# Two Helices Against a DUF2007 Domain

Our target was a DUF2007 domain-containing protein from Hyphomicrobium sp., where DUF simply means a domain of unknown function. The sequence may be one domain of a longer protein.

Target sequence: MFAELIRTDDAVLVSYVAALLRDRGIQPTILDWNVSQLHGAVGWQPQRILVDDDDWAAARLFLIEAGLGAWISERHHD

The site was mostly helical. One stretch ran from A11 to D23, with V12, L13, Y16, A19 and L20 offering nonpolar surface. Beside it lay A66, L68 and W71, also helical, with G67 in a loop. Two acidic loop residues, D9 and D10, sat at one edge, and D23 marked the other.

The binder was an 83-residue minibinder.

Starting design: SMSEEDRRAALKDFLKDLRKFLKRVRALRRRIRKGGKDADEDDKKKLRELLKEYRFLLRGARRLFSSEKEQKEIKDFLKKYGN

Its helix 1 set F14, D17, L18 and F21 against the V12 region, while R7 formed a salt bridge with the target's D23. Its helix 2 brought F56, L57 and L64 to the surface, and E53 sat near D10, negative beside negative. Every effect on binding described here comes from a computed interface score, not from an experiment, and the structures are models too.

## Around V12 and D10

The first round made one replacement, L57R, in the middle of helix 2. It was predicted to diminish binding, so the working design stayed as it was. L57 had lain against the target's V12, L13 and Y16; with R57 the model no longer placed the complex confidently. A likely reason is that a charged side chain suits that nonpolar pocket poorly.

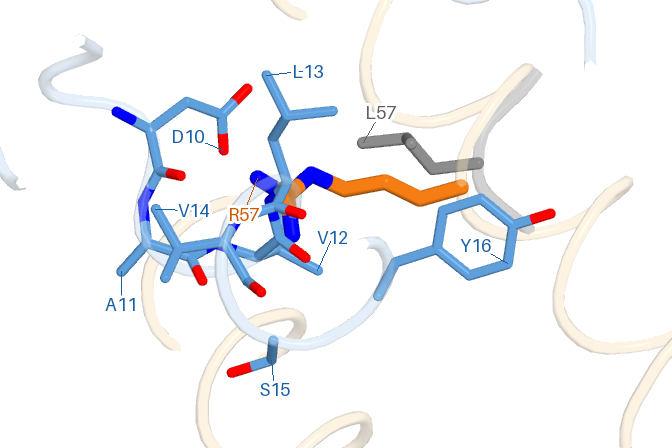
L57R, with the new side chain in orange, the old in gray and target residues including V12, L13 and Y16 in blue, the variant laid onto the earlier design's pose. Here and below, any dashes link polar atoms that lie close in one sampled model; the discussion ignores those that don't recur across predictions.

The next round combined F21Q on helix 1 with E53M and L57I on helix 2. Together they were predicted to boost binding greatly, and all three were carried forward. Q21 still met V12, and I57 kept its predecessor's three contacts. M53 now lay against D10 and W71, and the neighboring Y54 gained a hydrogen bond to D10. Removing the negative charge beside D10 probably helped, though the round could not separate the three.

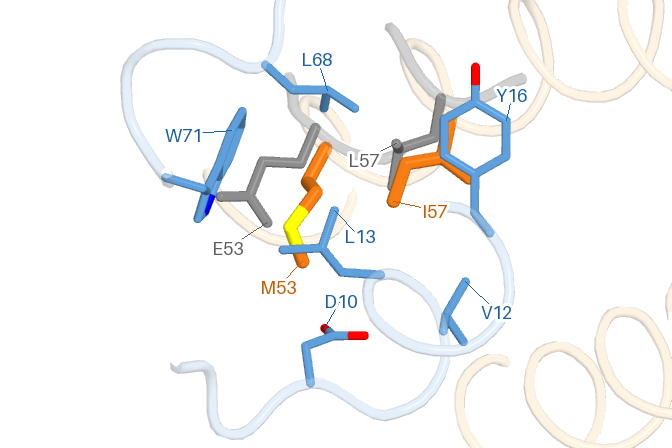
L57I and E53M, shown with target residues including D10, V12, L13, Y16 and W71.

## The R22 and D23 end

Now to the binder's first residues: S1N and M2W in the loop, plus L18V on helix 1. Predicted affinity decreased, and the working design was kept. W2 held M2's contacts with A19, R22 and D23, and V18 still touched V12. N1, however, lost a backbone-to-backbone hydrogen bond with D23, and F14 lost V12. Tryptophan's extra bulk may have disturbed the fit, but the contacts do not single out a cause.

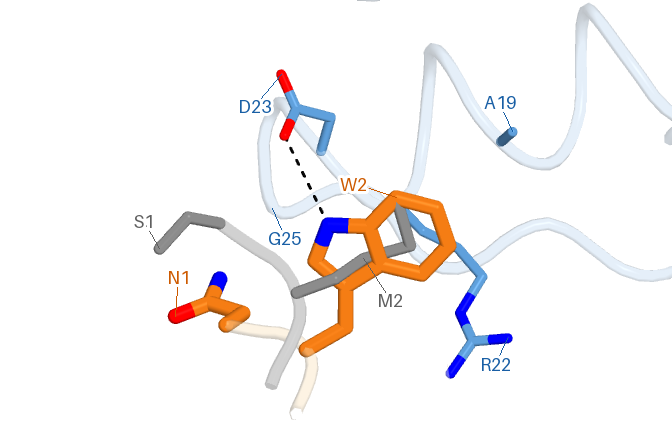
M2W and S1N, shown with A19, R22, D23 and G25 of the target.

Another mixed round followed: M2V in the loop, L18E on helix 1 and L50P on helix 2. Predicted affinity decreased sharply, and none of the three was kept. M2 had covered A19, R22 and D23, L18 had met V12, and L50 had only brushed D10. The new complex had no reliable placement, so its contacts could not be read. Proline fits badly inside a helix, which may have contributed, but the round did not isolate it.

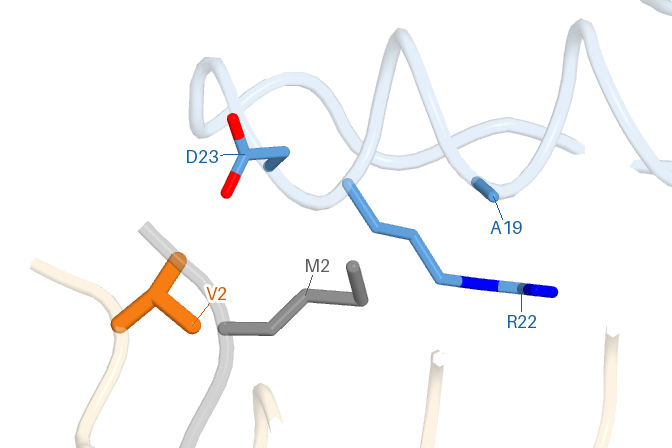
M2V, shown with A19, R22 and D23 of the target.

## The middle of helix 1, by A11 and S15

The following round paired A27R, late on helix 1, with I57L on helix 2. The predicted effect on binding was close to nil, and the working design did not change. Position 27 had no steady contact with the target before or after. L57 met the same V12, L13 and Y16 as I57, presumably because the two side chains are alike in size and greasiness.

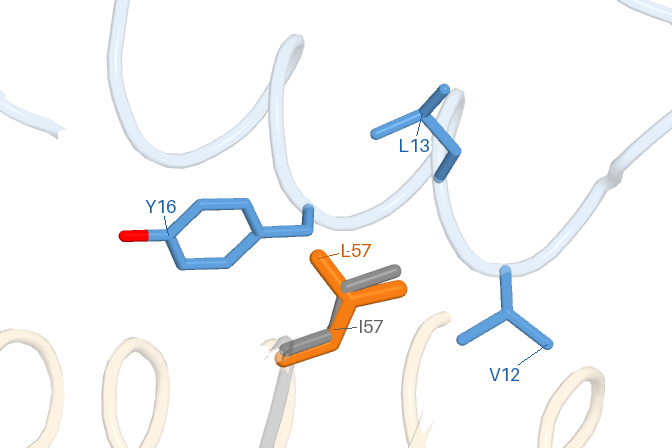
I57L, shown with V12, L13 and Y16 of the target.

Then came a single replacement, D17N, on helix 1. It was predicted to boost binding, and N17 joined the working design. The listed contacts did not explain this: N17, like D17, touched A11 and V12 and hydrogen-bonded to S15. What changed was charge, and losing a negative one near the target's acidic D9 and D10 may have been favorable.

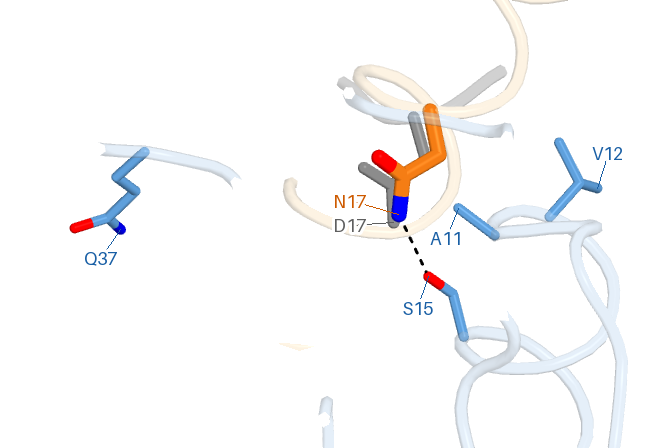
D17N, shown with target residues including A11, V12 and S15.

## The Y16 side, where both helices meet

This round replaced three contact residues: F14Y on helix 1, and Y54I and I57N on helix 2. Together they were predicted to diminish binding severely, and the working design stood. F14 had covered V12, S15 and Y16; Y54 had touched V12 and hydrogen-bonded to D10; I57 had filled the space by V12, L13 and Y16. None of this could be traced in the new model, which lacked a trustworthy pose. Polar N57 in a nonpolar pocket is one plausible reason.

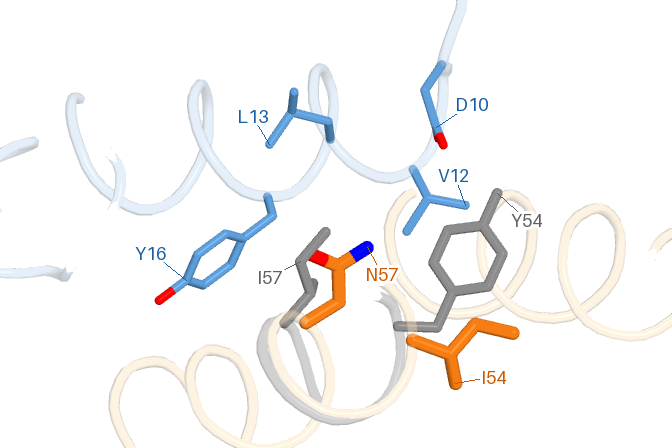
I57N and Y54I, shown with D10, V12, L13 and Y16 of the target, the variant laid onto the earlier design's pose.

F14 came up again, this time as F14V, together with G60F on helix 2. Predicted affinity fell steeply, and neither replacement was kept. F14 had the contacts just described, while G60 only grazed Y16. The model could not settle on a position for the new complex. A large ring where glycine had left room beside Y16 may have been too much, though F14V could equally have contributed.

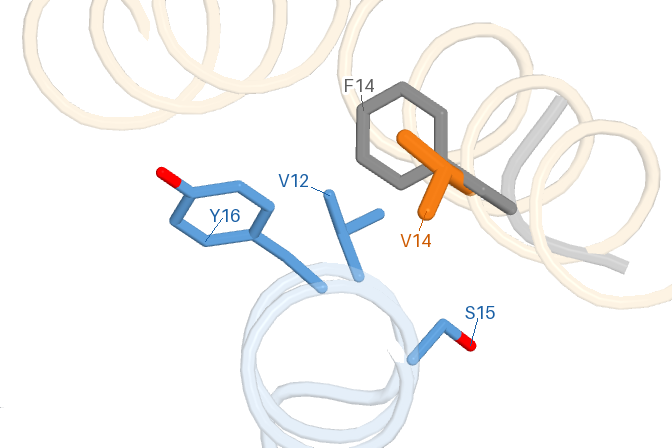
F14V, shown with V12, S15 and Y16 of the target, the variant laid onto the earlier design's pose.

The next three replacements were spread out: S1L in the loop, N17W on helix 1 and L64H on helix 2. The set was predicted to weaken binding drastically, and the working design remained in place. S1 had held D23 through backbone hydrogen bonds, N17 had touched A11 and V12 and bonded to S15, and L64 had lain on Y16, A19 and D23. No dependable pose replaced them. Tryptophan is far larger than asparagine, so crowding at position 17 is a reasonable suspicion.

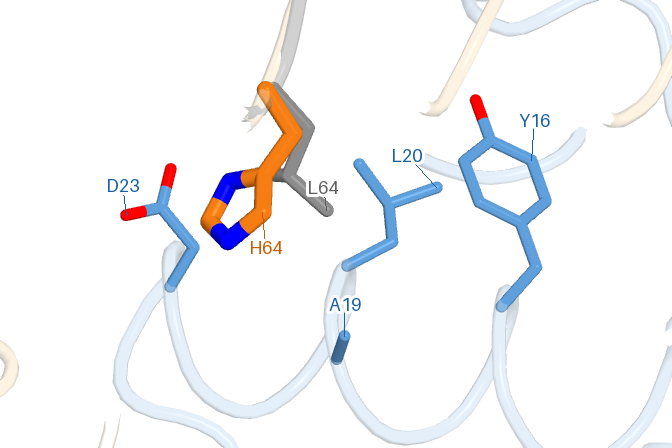
L64H, shown with Y16, A19, L20 and D23 of the target, the variant laid onto the earlier design's pose.

Positions 14 and 64 were then changed together, as F14L and L64E. This pair was predicted to diminish binding, and it was not carried forward. L14 reproduced F14's contacts with V12, S15 and Y16. E64 gave up Y16 and A19 for L20, and formed a salt bridge with the target's R24. It also came near D23, and that meeting of like charges may have outweighed the salt bridge.

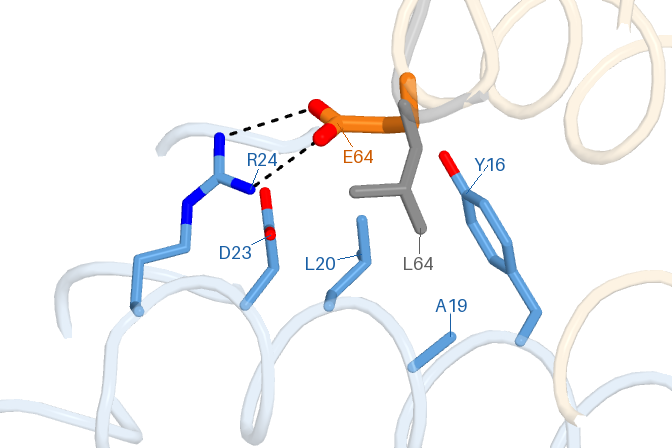
L64E, shown with Y16, A19, L20, D23 and R24 of the target.

Helix 2 took all the replacements in the next round: M53L, G60Q and L64A. Binding was predicted to suffer badly, and the working design was retained. M53 had rested on D10 and W71, G60 had only skimmed Y16, and L64 had covered Y16, A19 and D23. The new arrangement was too uncertain to read. Added bulk at position 60 may again have been a problem, but the three changes cannot be told apart.

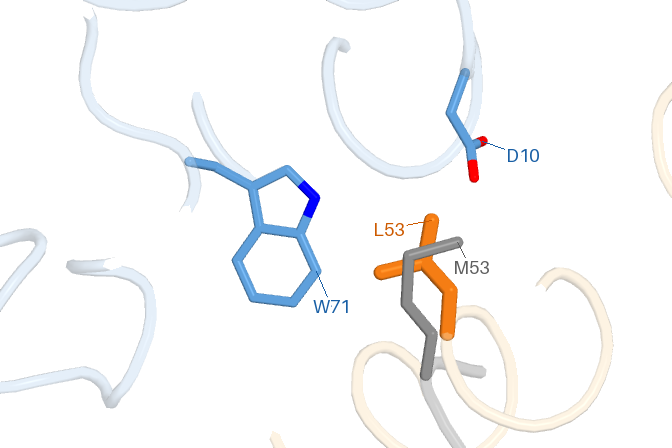
M53L, shown with D10 and W71 of the target.

## The G67, L68 and W71 face

One replacement on each helix came next: N17A and F56I. Together they were predicted to boost binding, and both entered the working design. A17 kept A11 and V12 but lost the hydrogen bond to S15. I56 kept G67 and L68 and added W71. Nearby, Q21 gained D10 and M53 gained L13, while F14 lost V12. The added nonpolar contact with W71 is a likely contributor, though credit cannot be divided between the two.

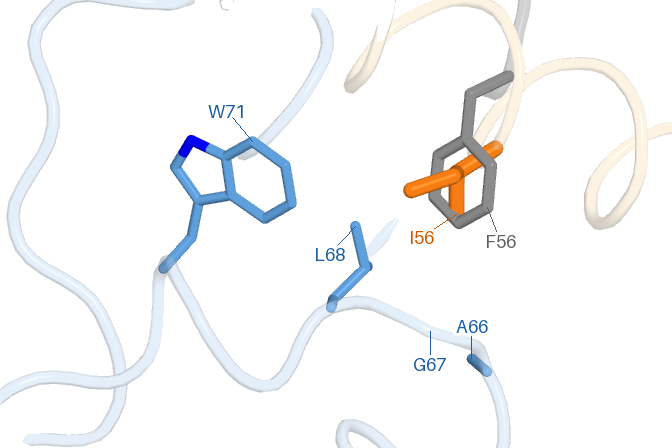
F56I, shown with A66, G67, L68 and W71 of the target.

Three established contacts were then altered at once: M2A in the loop, and E49L and Y54F on helix 2. The predicted loss of affinity was large, and the working design was unchanged. A2 no longer reached R22 and D23, and L49 no longer reached W71. F54 still met V12 but lost D10 along with its hydrogen bond. Phenylalanine lacks tyrosine's hydroxyl, so D10 probably missed a polar partner.

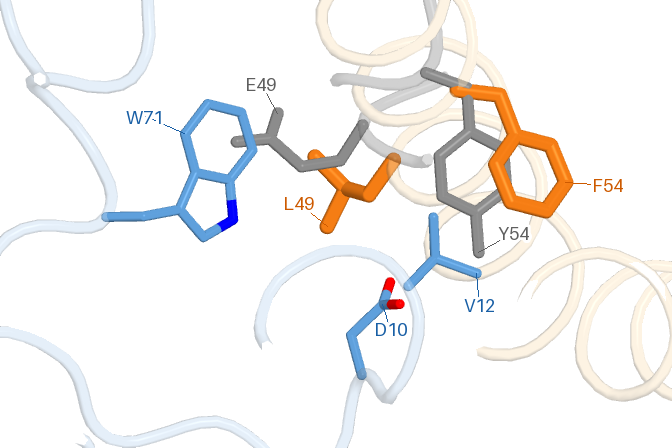
Y54F and E49L, shown with D10, V12 and W71 of the target.

The next round brought A17D on helix 1, with I56R and G60N on helix 2. Predicted affinity dropped heavily, and the working design was left alone. Some contacts were actually gained: D17 hydrogen-bonded to S15, and N60's side chain bonded to the backbone of A66. R56, though, kept only G67, losing L68 and W71. A charged side chain is a poor match for that nonpolar patch, which may be part of the explanation.

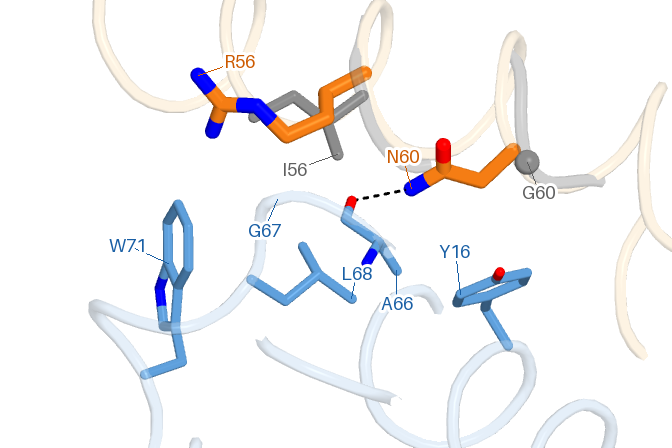
I56R and G60N, shown with Y16, A66, G67, L68 and W71 of the target.

Three more contact positions changed next: A17L on helix 1, and M53F and Y54S on helix 2. They were predicted to diminish binding by a wide margin, and none was kept. A17 had sat on A11 and V12, M53 on D10, L13 and W71, and Y54 on D10 and V12. The altered complex could not be positioned with confidence. Serine is much smaller than tyrosine and has no ring, so it probably could not fill the same space.

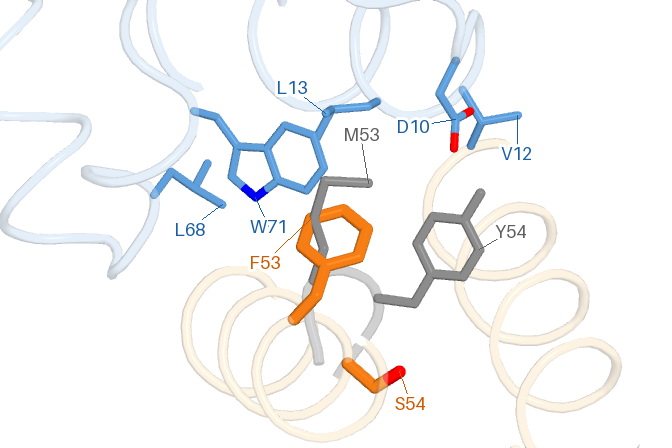
M53F and Y54S, shown with D10, V12, L13, L68 and W71 of the target.

## The outer contacts: D23, D10 and W71

At the D23 edge, R7F on helix 1 was combined with L64W on helix 2. Predicted affinity decreased, and the working design held. F7 touched A19 and D23 but could not keep R7's salt bridge. W64 retained Y16 and A19, gained L20 and lost D23. Giving up a positive charge opposite D23 may explain part of the drop.

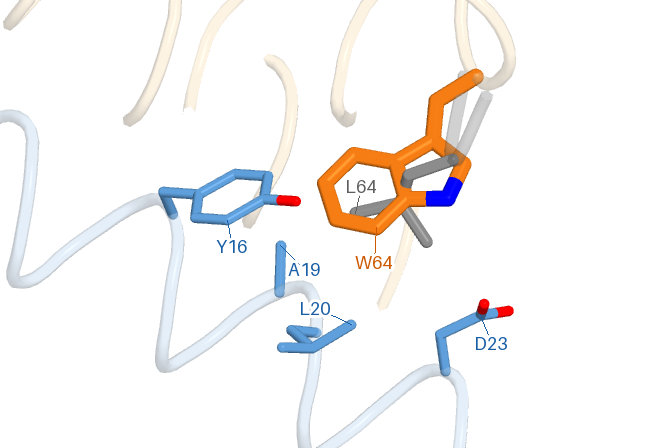
L64W, shown with Y16, A19, L20 and D23 of the target.

A single loop replacement followed, S1Q. Predicted binding hardly moved, so S1 stayed. S1 had made only passing contact with R22 and D23, whereas Q1 formed a backbone-to-backbone hydrogen bond with D23. Either side chain can allow such a bond, and here it brought no clear predicted benefit.

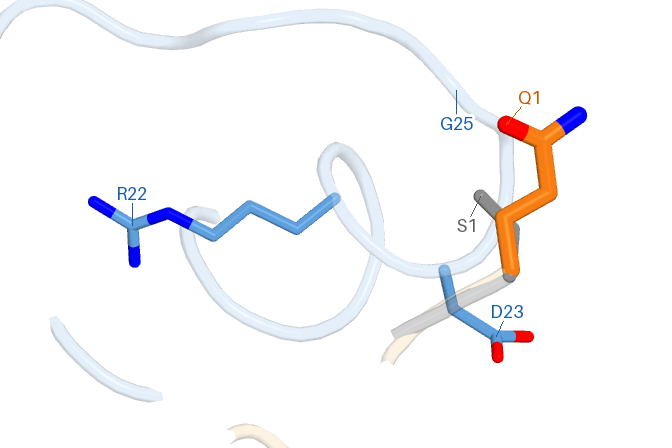
S1Q, shown with R22, D23 and G25 of the target.

Next came L18I and Q21E on helix 1 with L64D on helix 2. The trio was predicted to leave binding about level, and the working design was not updated. I18 still met V12. E21 came close to D10 despite their like charges, but its side chain also hydrogen-bonded to the backbone of A11. D64 bonded to Y16, and the binder's own R24 formed a salt bridge with the target's D9. These polar gains may have offset the costs.

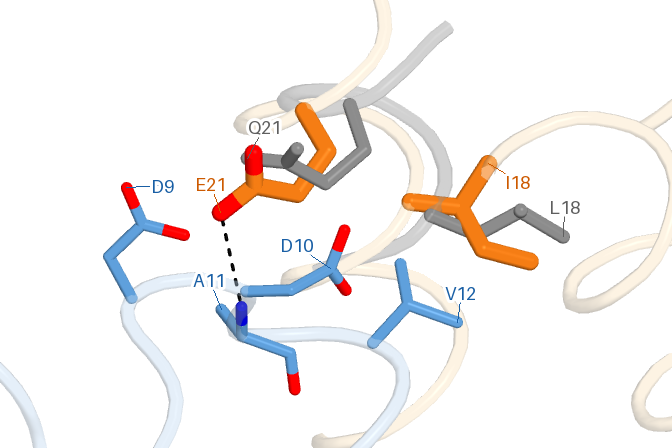
Q21E and L18I, shown with D9, D10, A11 and V12 of the target.

The last round made one replacement on helix 2, E49G. It was predicted to make little difference to binding, and E49 was retained. E49 had rested against W71, and G49, with no side chain to offer, had no steady contact. That contact apparently counted for little, perhaps because other residues also covered W71.

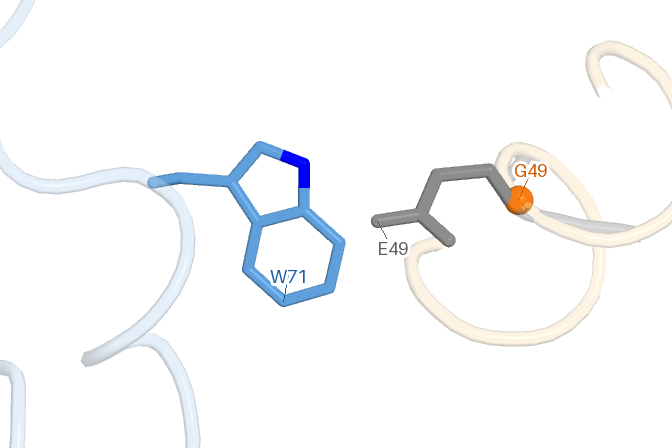
E49G, shown with W71 of the target.

## The complete interface

The best design overall was therefore the one that took in N17A and F56I, on top of F21Q, E53M and L57I. Its predicted affinity was far higher than the starting design's, and its modelled interface was confident.

Final design: SMSEEDRRAALKDFLKALRKQLKRVRALRRRIRKGGKDADEDDKKKLRELLKMYRIILRGARRLFSSEKEQKEIKDFLKKYGN

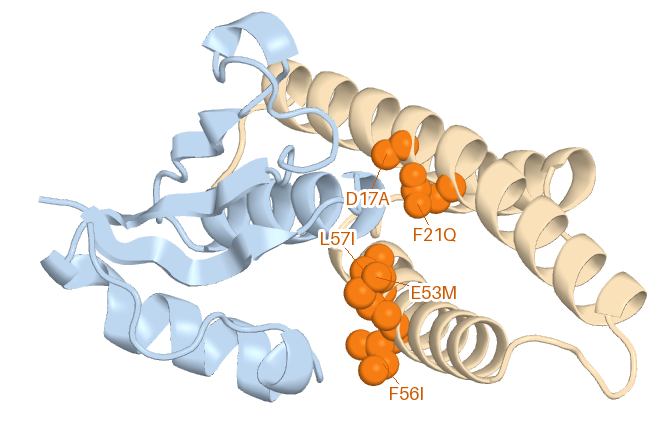
The whole final complex, with the target in pale blue, the binder in pale orange and the side chains that differ from the start as orange spheres.

## What this target wants from a binder

The predictions favored a nonpolar core. At position 57, isoleucine and leucine looked interchangeable against V12, L13 and Y16, while arginine alone was unfavorable. Position 56 favored isoleucine over G67, L68 and W71, and arginine there belonged to a poor combination.

Position 17 favored something small and uncharged beside A11 and V12. Only D17N was tested alone, but the sets containing tryptophan, leucine or a restored aspartate all scored badly. At position 60, every set that replaced glycine did too, so leaving room beside Y16 seems prudent.

Near D10, the predictions favored methionine at 53 and tyrosine at 54, which pairs ring contact with a hydrogen bond. Near D23, they favored keeping R7's positive charge and M2. F14 and L64 also looked worth keeping, although aspartate at 64 was tolerated in one combination. Most of this evidence comes from grouped replacements, so it is guidance rather than proof.

Positions 1 and 49 looked more forgiving. Above all, the predictions advised against charge in the nonpolar core, bulk at 17 or 60, and extra negative charge facing D10 or D23 unless new polar contacts can pay for it.